# Shaping a nanobody against a cytochrome c domain

The starting design is a 125-residue nanobody (VHH) that sits against its target through CDR2 and CDR3. The target is a cytochrome c domain-containing protein from Acidobacteriota, possibly just one domain of it. All structures here are computed models, so every effect on binding is a prediction and none is a measurement.

Target sequence: MPALILLATAAAAQQRQPQRIGQALYRDNCVVCHDIDKPQSKKLGPGFYQLFKRDKMPLSSMKPNREYIKVRVKFGGPLMPAFRQWLSDAEIDTLIDYIQSK

Starting nanobody: QVQLQESGGGLVQPGGSLRLSCAASGFTSSIDAMGWFRQAPGKEREFVAASLHAGYFTNYADSVKGRFTISTDNAKNTVYLQMNSLNSGDTAVYYCAAARRLGDLFLDPSGYDYWGQGTQVTVSS

Backbone model:
């Protein structure tokens, strides 16, 4: 294999690692209540399909807001658990990056 | 019995400043959200500012953004609204509101369980 081809494949793998981490965090912590790839969701929590392309958050008149989503993940809500004791700030940011990429 | 007491209202010239205070008493646990709303004569009560989780997140109405600042003093269970660069459109009765549990309707009066009696702010030429 030419060295140029090997360098290209390694760079591609490194560029995707944060997205794979965010997807795994979502799968492990969020997917049970929140659909992300379905335009219409039937789960307990609101769906996040193209969340950052919407005019409003699912349950609020606020525009999609990264800092507010972080508040909700950290502190929870009436039917949503708080994650501040399980996920670090960096892991939450990576999770939100994943949500924003969809 | 939870009570919210506003203070700091008054008459001010355009371009001036006021600082409103809202002291909360009677809470047995922390307050998830505190907010400020205002109501001018003939208008509906409108959102001004909110502080979620003792200032971890703050949000402002577009009409006051950059001019008003919400802050908290956790030792006194008090929230403040610093109002700068006041204009006639800011004339209203200002209400403090609190919610023990954070709901998604914190921009809406219906999202708050407790209210103060209001303090008048008048901006006159």
């Amino acid at each position: 294999m030419p060295a140029l081809i090997l360098l290209a494949t390694a760079a591609a793998a490194q560029q995707r690692q944060p997205q794979r981490i965010g997807q795994a965090l979502y799968r492990d912590n969020c997917v049970v209540c929140h659909d992300i790839d379905k335009p219409q969701s039937k789960k307990l929590g609101p769906g996040f399909y193209q969340l950052f392309k919407r005019d409003k958050m699912p349950l609020s008149s606020m525009k999609p807001n990264r800092e507010y989503i972080k508040v909700r993940v950290k502190f929870g809500g009436p039917l949503m658990p708080a994650f501040r004791q399980w996920l670090s700030d960096a892991e939450i940011d990576t999770l939100i990056d994943y949500i924003q990429s969809k | 019995q939870v009570q919210l007491q506003e203070s700091g209202g008054g008459l001010v010239q355009p371009g001036g400043s006021l600082r409103l205070s809202c002291a909360a008493s009677g809470f047995t646990s922390s307050i998830d959200a505190m907010g400020w709303f205002r109501q001018a004569p003939g208008k509906e009560r409108e959102f001004v500012a909110a502080s979620l989780h003792a200032g971890y997140f703050t949000n402002y109405a577009d009409s006051v953004k950059g001019r008003f600042t919400i802050s908290t003093d956790n030792a006194k269970n008090t929230v403040y609204l610093q109002m700068n660069s006041l204009n006639s459109g800011d004339t209203a009765v200002y209400y403090c509101a609190a919610a023990r549990r954070l709901g998604d309707l914190f921009l809406d009066p219906s999202g708050y369980d407790y209210w103060g009696q209001g303090t008048q702010v008048t901006v006159s030429s």

Numbering runs sequentially along each chain, without an antibody numbering scheme.

CDR2 lies along a target helix. The binder's L52 rests on target Y68, H53 on F75, and Y56 on V71, K74 and F75, while F57 spans M62, E67, Y68 and V71. In CDR3, the binder's L102 and D104 meet target R72, with D104 also reaching L59 and Y68. Binder F106 and L107 lie against M62, in the target loop preceding the helix.

Each candidate is built on the running best and compared with it.

## F57→M/N59→L

Q: Binder F57 covers target M62, E67, Y68 and V71, and binder N59 only grazes M62. What happens with methionine and leucine in their places?

A: The pair is predicted to destabilize the complex, so the starting design stays. L59 of the binder now rests on target M62, but M57 loses that residue while keeping the helix contacts. A flexible chain may cover this patch less well than a flat ring, though the two mutations cannot be judged separately.

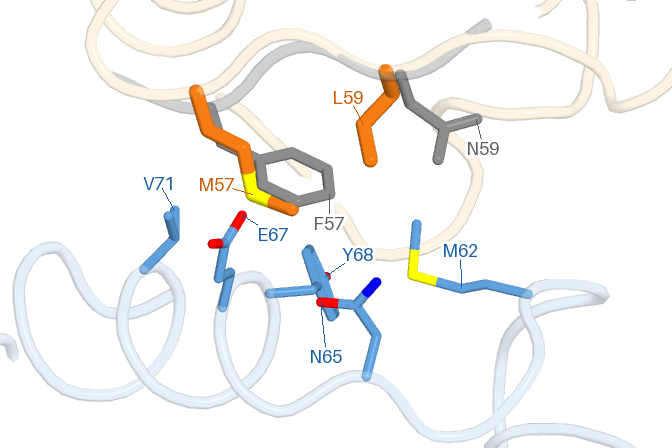
F57→M/N59→L near target M62, E67, Y68 and V71, with old side chains gray, new ones orange and target residues blue. In every panel, a dashed line is a polar contact in that particular model; only those that persist from model to model count as bonds in the text.

## D104→R

Q: Binder D104 touches target L59, hydrogen-bonds to Y68 and forms a salt bridge with R72. What does reversing its charge do?

A: The predicted effect is strongly negative, and the model no longer places the nanobody reliably. Arginine cannot keep the salt bridge and would probably be repelled by target R72.

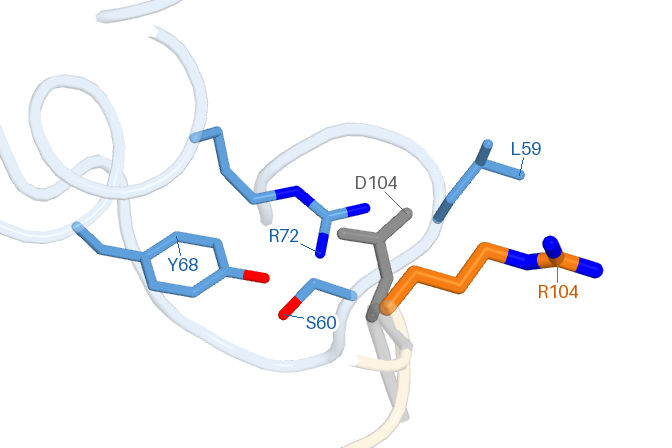
D104→R beside target L59, S60, Y68 and R72.

## L52→V/F57→I

Q: Binder L52 and F57 both lean on target Y68, and F57 also reaches M62, E67 and V71. How do valine and isoleucine compare?

A: They are predicted to destabilize the complex severely, leaving no dependable binding geometry. Both are hydrophobic, but they are smaller than the residues they replace and branch close to the backbone, so either or both may fall short of the helix.

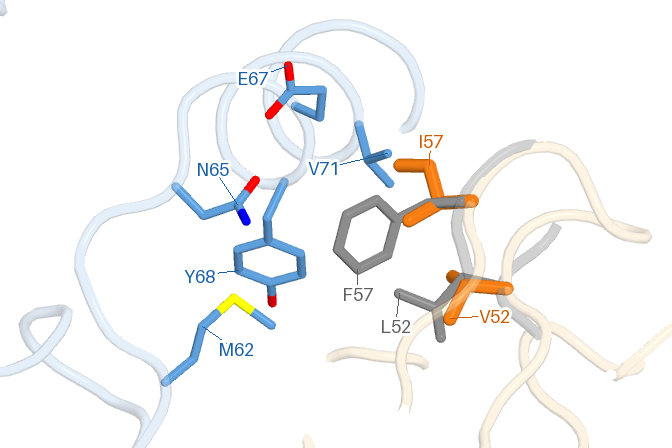
L52→V/F57→I overlaid on the earlier design's pose, with target M62, E67, Y68 and V71.

## H53→D

Q: The ring of binder H53 lies against target F75. What if it becomes aspartate?

A: The predicted effect is large and negative, and the binder's position becomes uncertain. A short carboxylate prefers water or a polar partner, so it is probably a poor match for the nonpolar ring of F75.

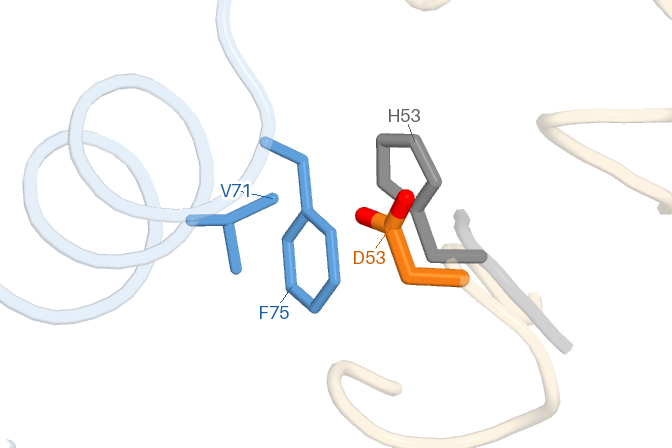
H53→D next to target V71 and F75.

## N59→S

Q: Binder N59 makes only glancing contact with target M62. What does serine change?

A: The predicted effect is about neutral, and the starting design remains the running best. S59 brushes M62 just as lightly, suggesting that this edge position contributes little here.

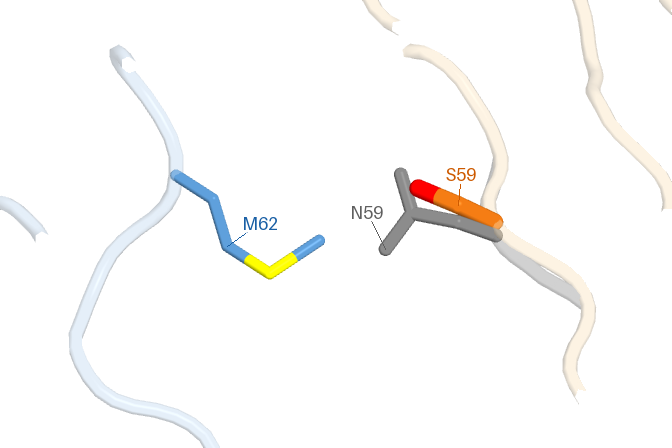
N59→S near target M62.

## D104→W

Q: Binder D104 has its salt bridge to target R72, its hydrogen bond to Y68 and its contact with L59. How does tryptophan fare there?

A: It is predicted to stabilize the complex, and this candidate becomes the running best. W104 lies against target L59 and R72 and extends to G77, P78 and M80. Elsewhere, binder H53 gains target V71 and binder L107 gains S61, while binder L102 loses its backbone hydrogen bond to R72.

The broad indole probably buries enough nonpolar surface to outweigh the lost polar bonds. An aromatic face can also sit favorably against arginine, so a positive target residue need not have an acidic partner.

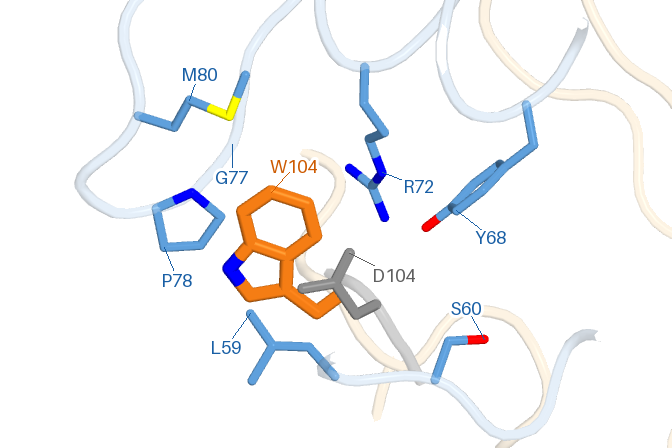
D104→W among target L59, Y68, R72, G77, P78 and M80.

## L52→Q/Y56→N

Q: With W104 in place, binder L52 contacts target Y68, and binder Y56 contacts K74 and F75. What follows when both become amides?

A: A large destabilization is predicted, with no clear placement of the binder. Glutamine may be too polar against Y68, or asparagine too short to reach K74 and F75. The paired change does not tell us which matters.

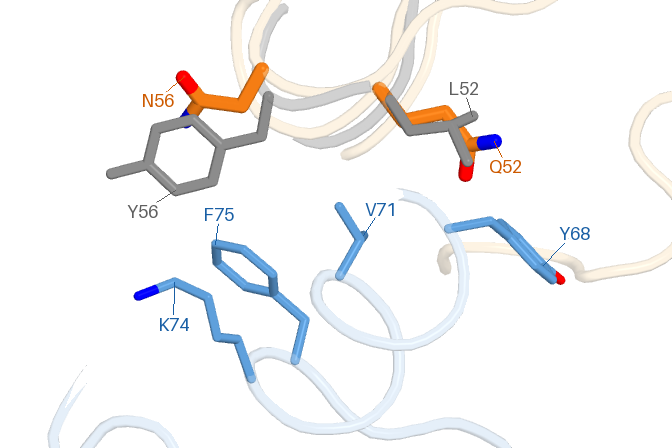
L52→Q/Y56→N superimposed on the earlier design's pose, with target Y68, V71, K74 and F75.

## F57→T

Q: In the running best, binder F57 touches target M62, N65, E67, Y68 and V71. What does threonine do in its place?

A: The predicted effect is strongly negative, and the model cannot settle on an arrangement. This mutation isolates position 57, where a small, partly polar side chain probably leaves much of the patch uncovered.

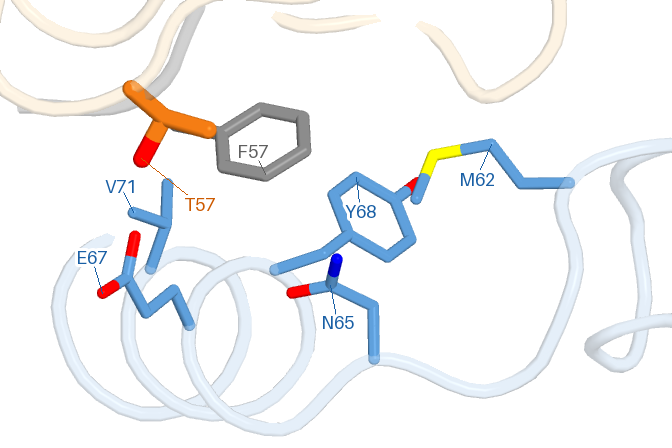
F57→T laid onto the earlier design's pose, with target M62, N65, E67, Y68 and V71.

## Y56→Q/L105→E

Q: Binder Y56 rests on target K74 and F75, while binder L105 only skims target L59. What comes of glutamine and glutamate here?

A: Together they are predicted to stabilize the complex, and both carry forward with W104 as the running best. Q56 keeps the F75 contact and hydrogen-bonds to K74. E105 hydrogen-bonds to target S61, including its backbone. Both mutations seem to offer a polar group to a polar partner, but neither can take the credit alone.

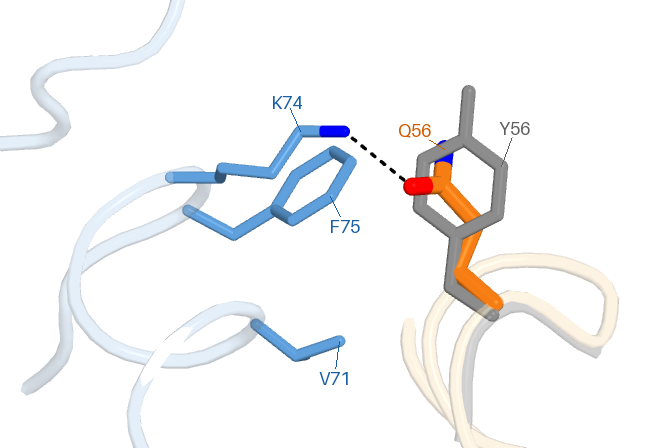
Y56→Q beside target V71, K74 and F75.

## L102→D

Q: Binder L102 lies against target R72. What happens with an acid next to that arginine?

A: The predicted effect is negative, so leucine stays. D102 makes only faint contact with R72 and P78 and forms no salt bridge, and binder Q56 loses its hydrogen bond to target K74. Aspartate appears to give up leucine's close fit without gaining a charge pair.

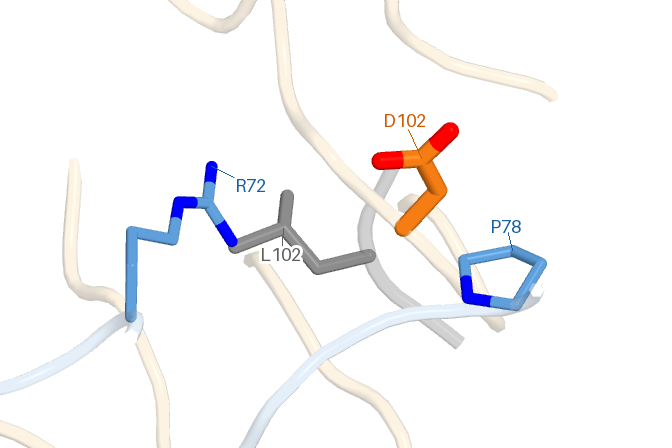
L102→D near target R72 and P78.

## E105→Y

Q: Binder E105 is hydrogen-bonded to target S61. How does tyrosine compare?

A: It is predicted to destabilize the complex greatly, and no trustworthy docking emerges. Its bulky ring probably cannot present a hydroxyl where the carboxylate met S61. Leucine occupied this position in earlier docked designs, so crowding may matter as well as the lost bonds.

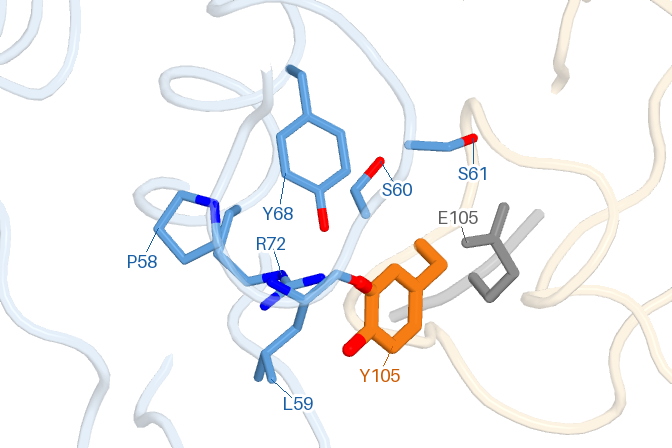
E105→Y beside target P58, L59, S60 and S61.

## W104→P

Q: Binder W104 covers target L59, R72, G77, P78 and M80, and in the running best it also has a backbone hydrogen bond with R72. What does proline do here?

A: The predicted effect is sharply negative, with the binding orientation left unresolved. Proline removes the broad aromatic surface and restricts the backbone, which may also distort CDR3.

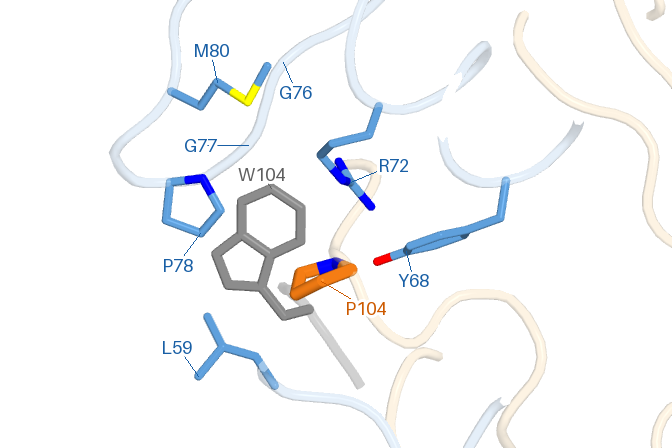
W104→P among target L59, R72, G77, P78 and M80.

## H53→D/F57→W

Q: Binder H53 touches target V71 and F75, and binder F57 touches M62, E67, Y68 and V71. What results from pairing aspartate with a larger ring?

A: The complex is predicted to be much less stable, and the model finds no convincing fit. H53→D alone had a similar effect on the starting design and could account for this. We learn only that tryptophan at 57 does not compensate.

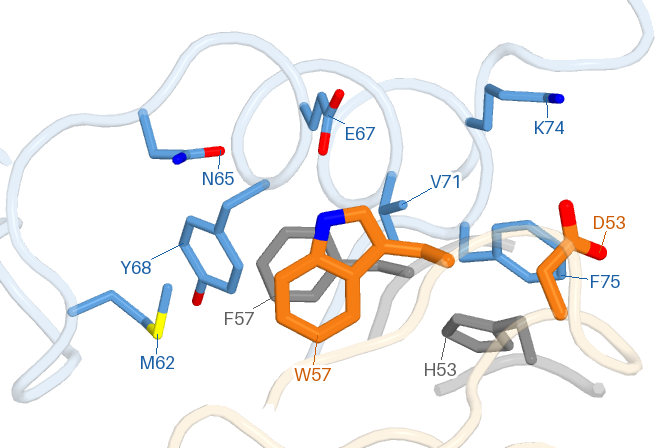
H53→D/F57→W with target M62, E67, Y68, V71, K74 and F75.

## L102→W

Q: Binder L102 contacts target R72. How does tryptophan behave at this position?

A: It is predicted to destabilize the complex substantially. W102 still touches R72, but the binder's Q56 loses its hydrogen bond to K74, N59 loses its contact with M62, and L107 shifts from S61 to M62. The extra bulk may push the nanobody into a poorer seat, although these contacts do not fully explain so large an effect.

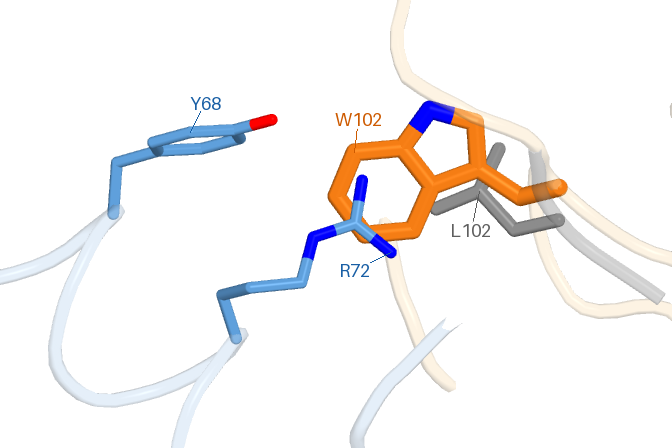
L102→W beside target Y68 and R72.

## W104→Y

Q: Binder W104 spreads from target L59 and R72 to G77, P78 and M80. What changes with the single ring of tyrosine?

A: The predicted effect is negative, though milder than with proline. Y104 keeps L59, R72 and P78 but misses G77 and M80, and its backbone hydrogen bond involves Y68 instead of R72. Binder L107 gains target M62 as binder N59 loses it. The smaller ring probably fills the site less completely.

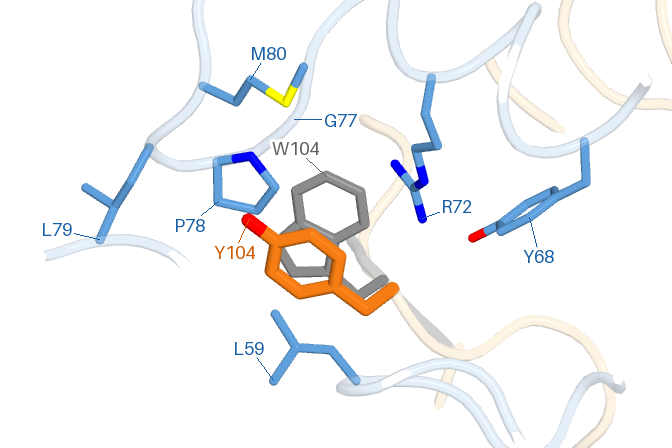
W104→Y among target L59, Y68, R72, G77, P78 and M80.

## F57→L/G103→M

Q: Binder F57 covers target M62, E67, Y68 and V71, and binder G103 makes a backbone hydrogen bond with R72. What is the effect of leucine and methionine?

A: The predicted effect is heavily negative, and the nanobody has no well-defined position. Leucine may cover too little of the helix, or a side chain at 103 may disturb the loop's close approach to R72. The two possibilities remain unseparated.

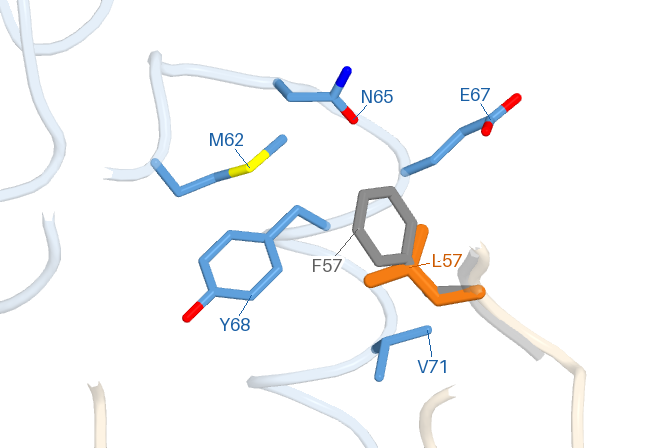
F57→L overlaid on the earlier design's pose, with target M62, E67, Y68 and V71.

## The resulting design

The best design overall carries Y56→Q/D104→W/L105→E. It is predicted to form a far more stable complex than the starting design, with moderate confidence in the modeled interface.

Final nanobody: QVQLQESGGGLVQPGGSLRLSCAASGFTSSIDAMGWFRQAPGKEREFVAASLHAGQFTNYADSVKGRFTISTDNAKNTVYLQMNSLNSGDTAVYYCAAARRLGWEFLDPSGYDYWGQGTQVTVSS

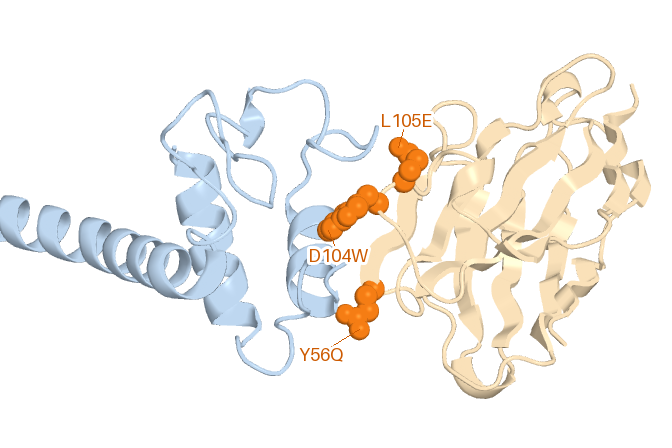
The whole final complex, with the target pale blue, the binder pale orange and the side chains that differ from the start as orange spheres.

## What this target wants

The predictions favor a broad aromatic side chain at binder position 104, spanning target L59, R72, G77, P78 and M80. Tryptophan does best among the residues tried, tyrosine falls short, and arginine and proline are strongly disfavored. Nearby, they favor leucine at 102 over an acid or a bulky ring.

Along the target's Y68, V71 and F75, the models favor keeping binder F57 and H53, and avoiding threonine and aspartate, respectively, at those positions. Binder L52 and G103 are prudent to keep, though each was changed only alongside another residue. Binder F106 lies on target M62 and Y68 and L107 on S61, but neither was tested.

For the polar contacts, the predictions favor binder Q56 facing target K74 together with binder E105 facing S61, and they disfavor tyrosine at 105. Binder position 59 appears more tolerant, at least of serine. Overall, they favor close-fitting rings over the nonpolar patches and hydrogen-bonding side chains beside them, while added charge or bulk alone brings no predicted gain.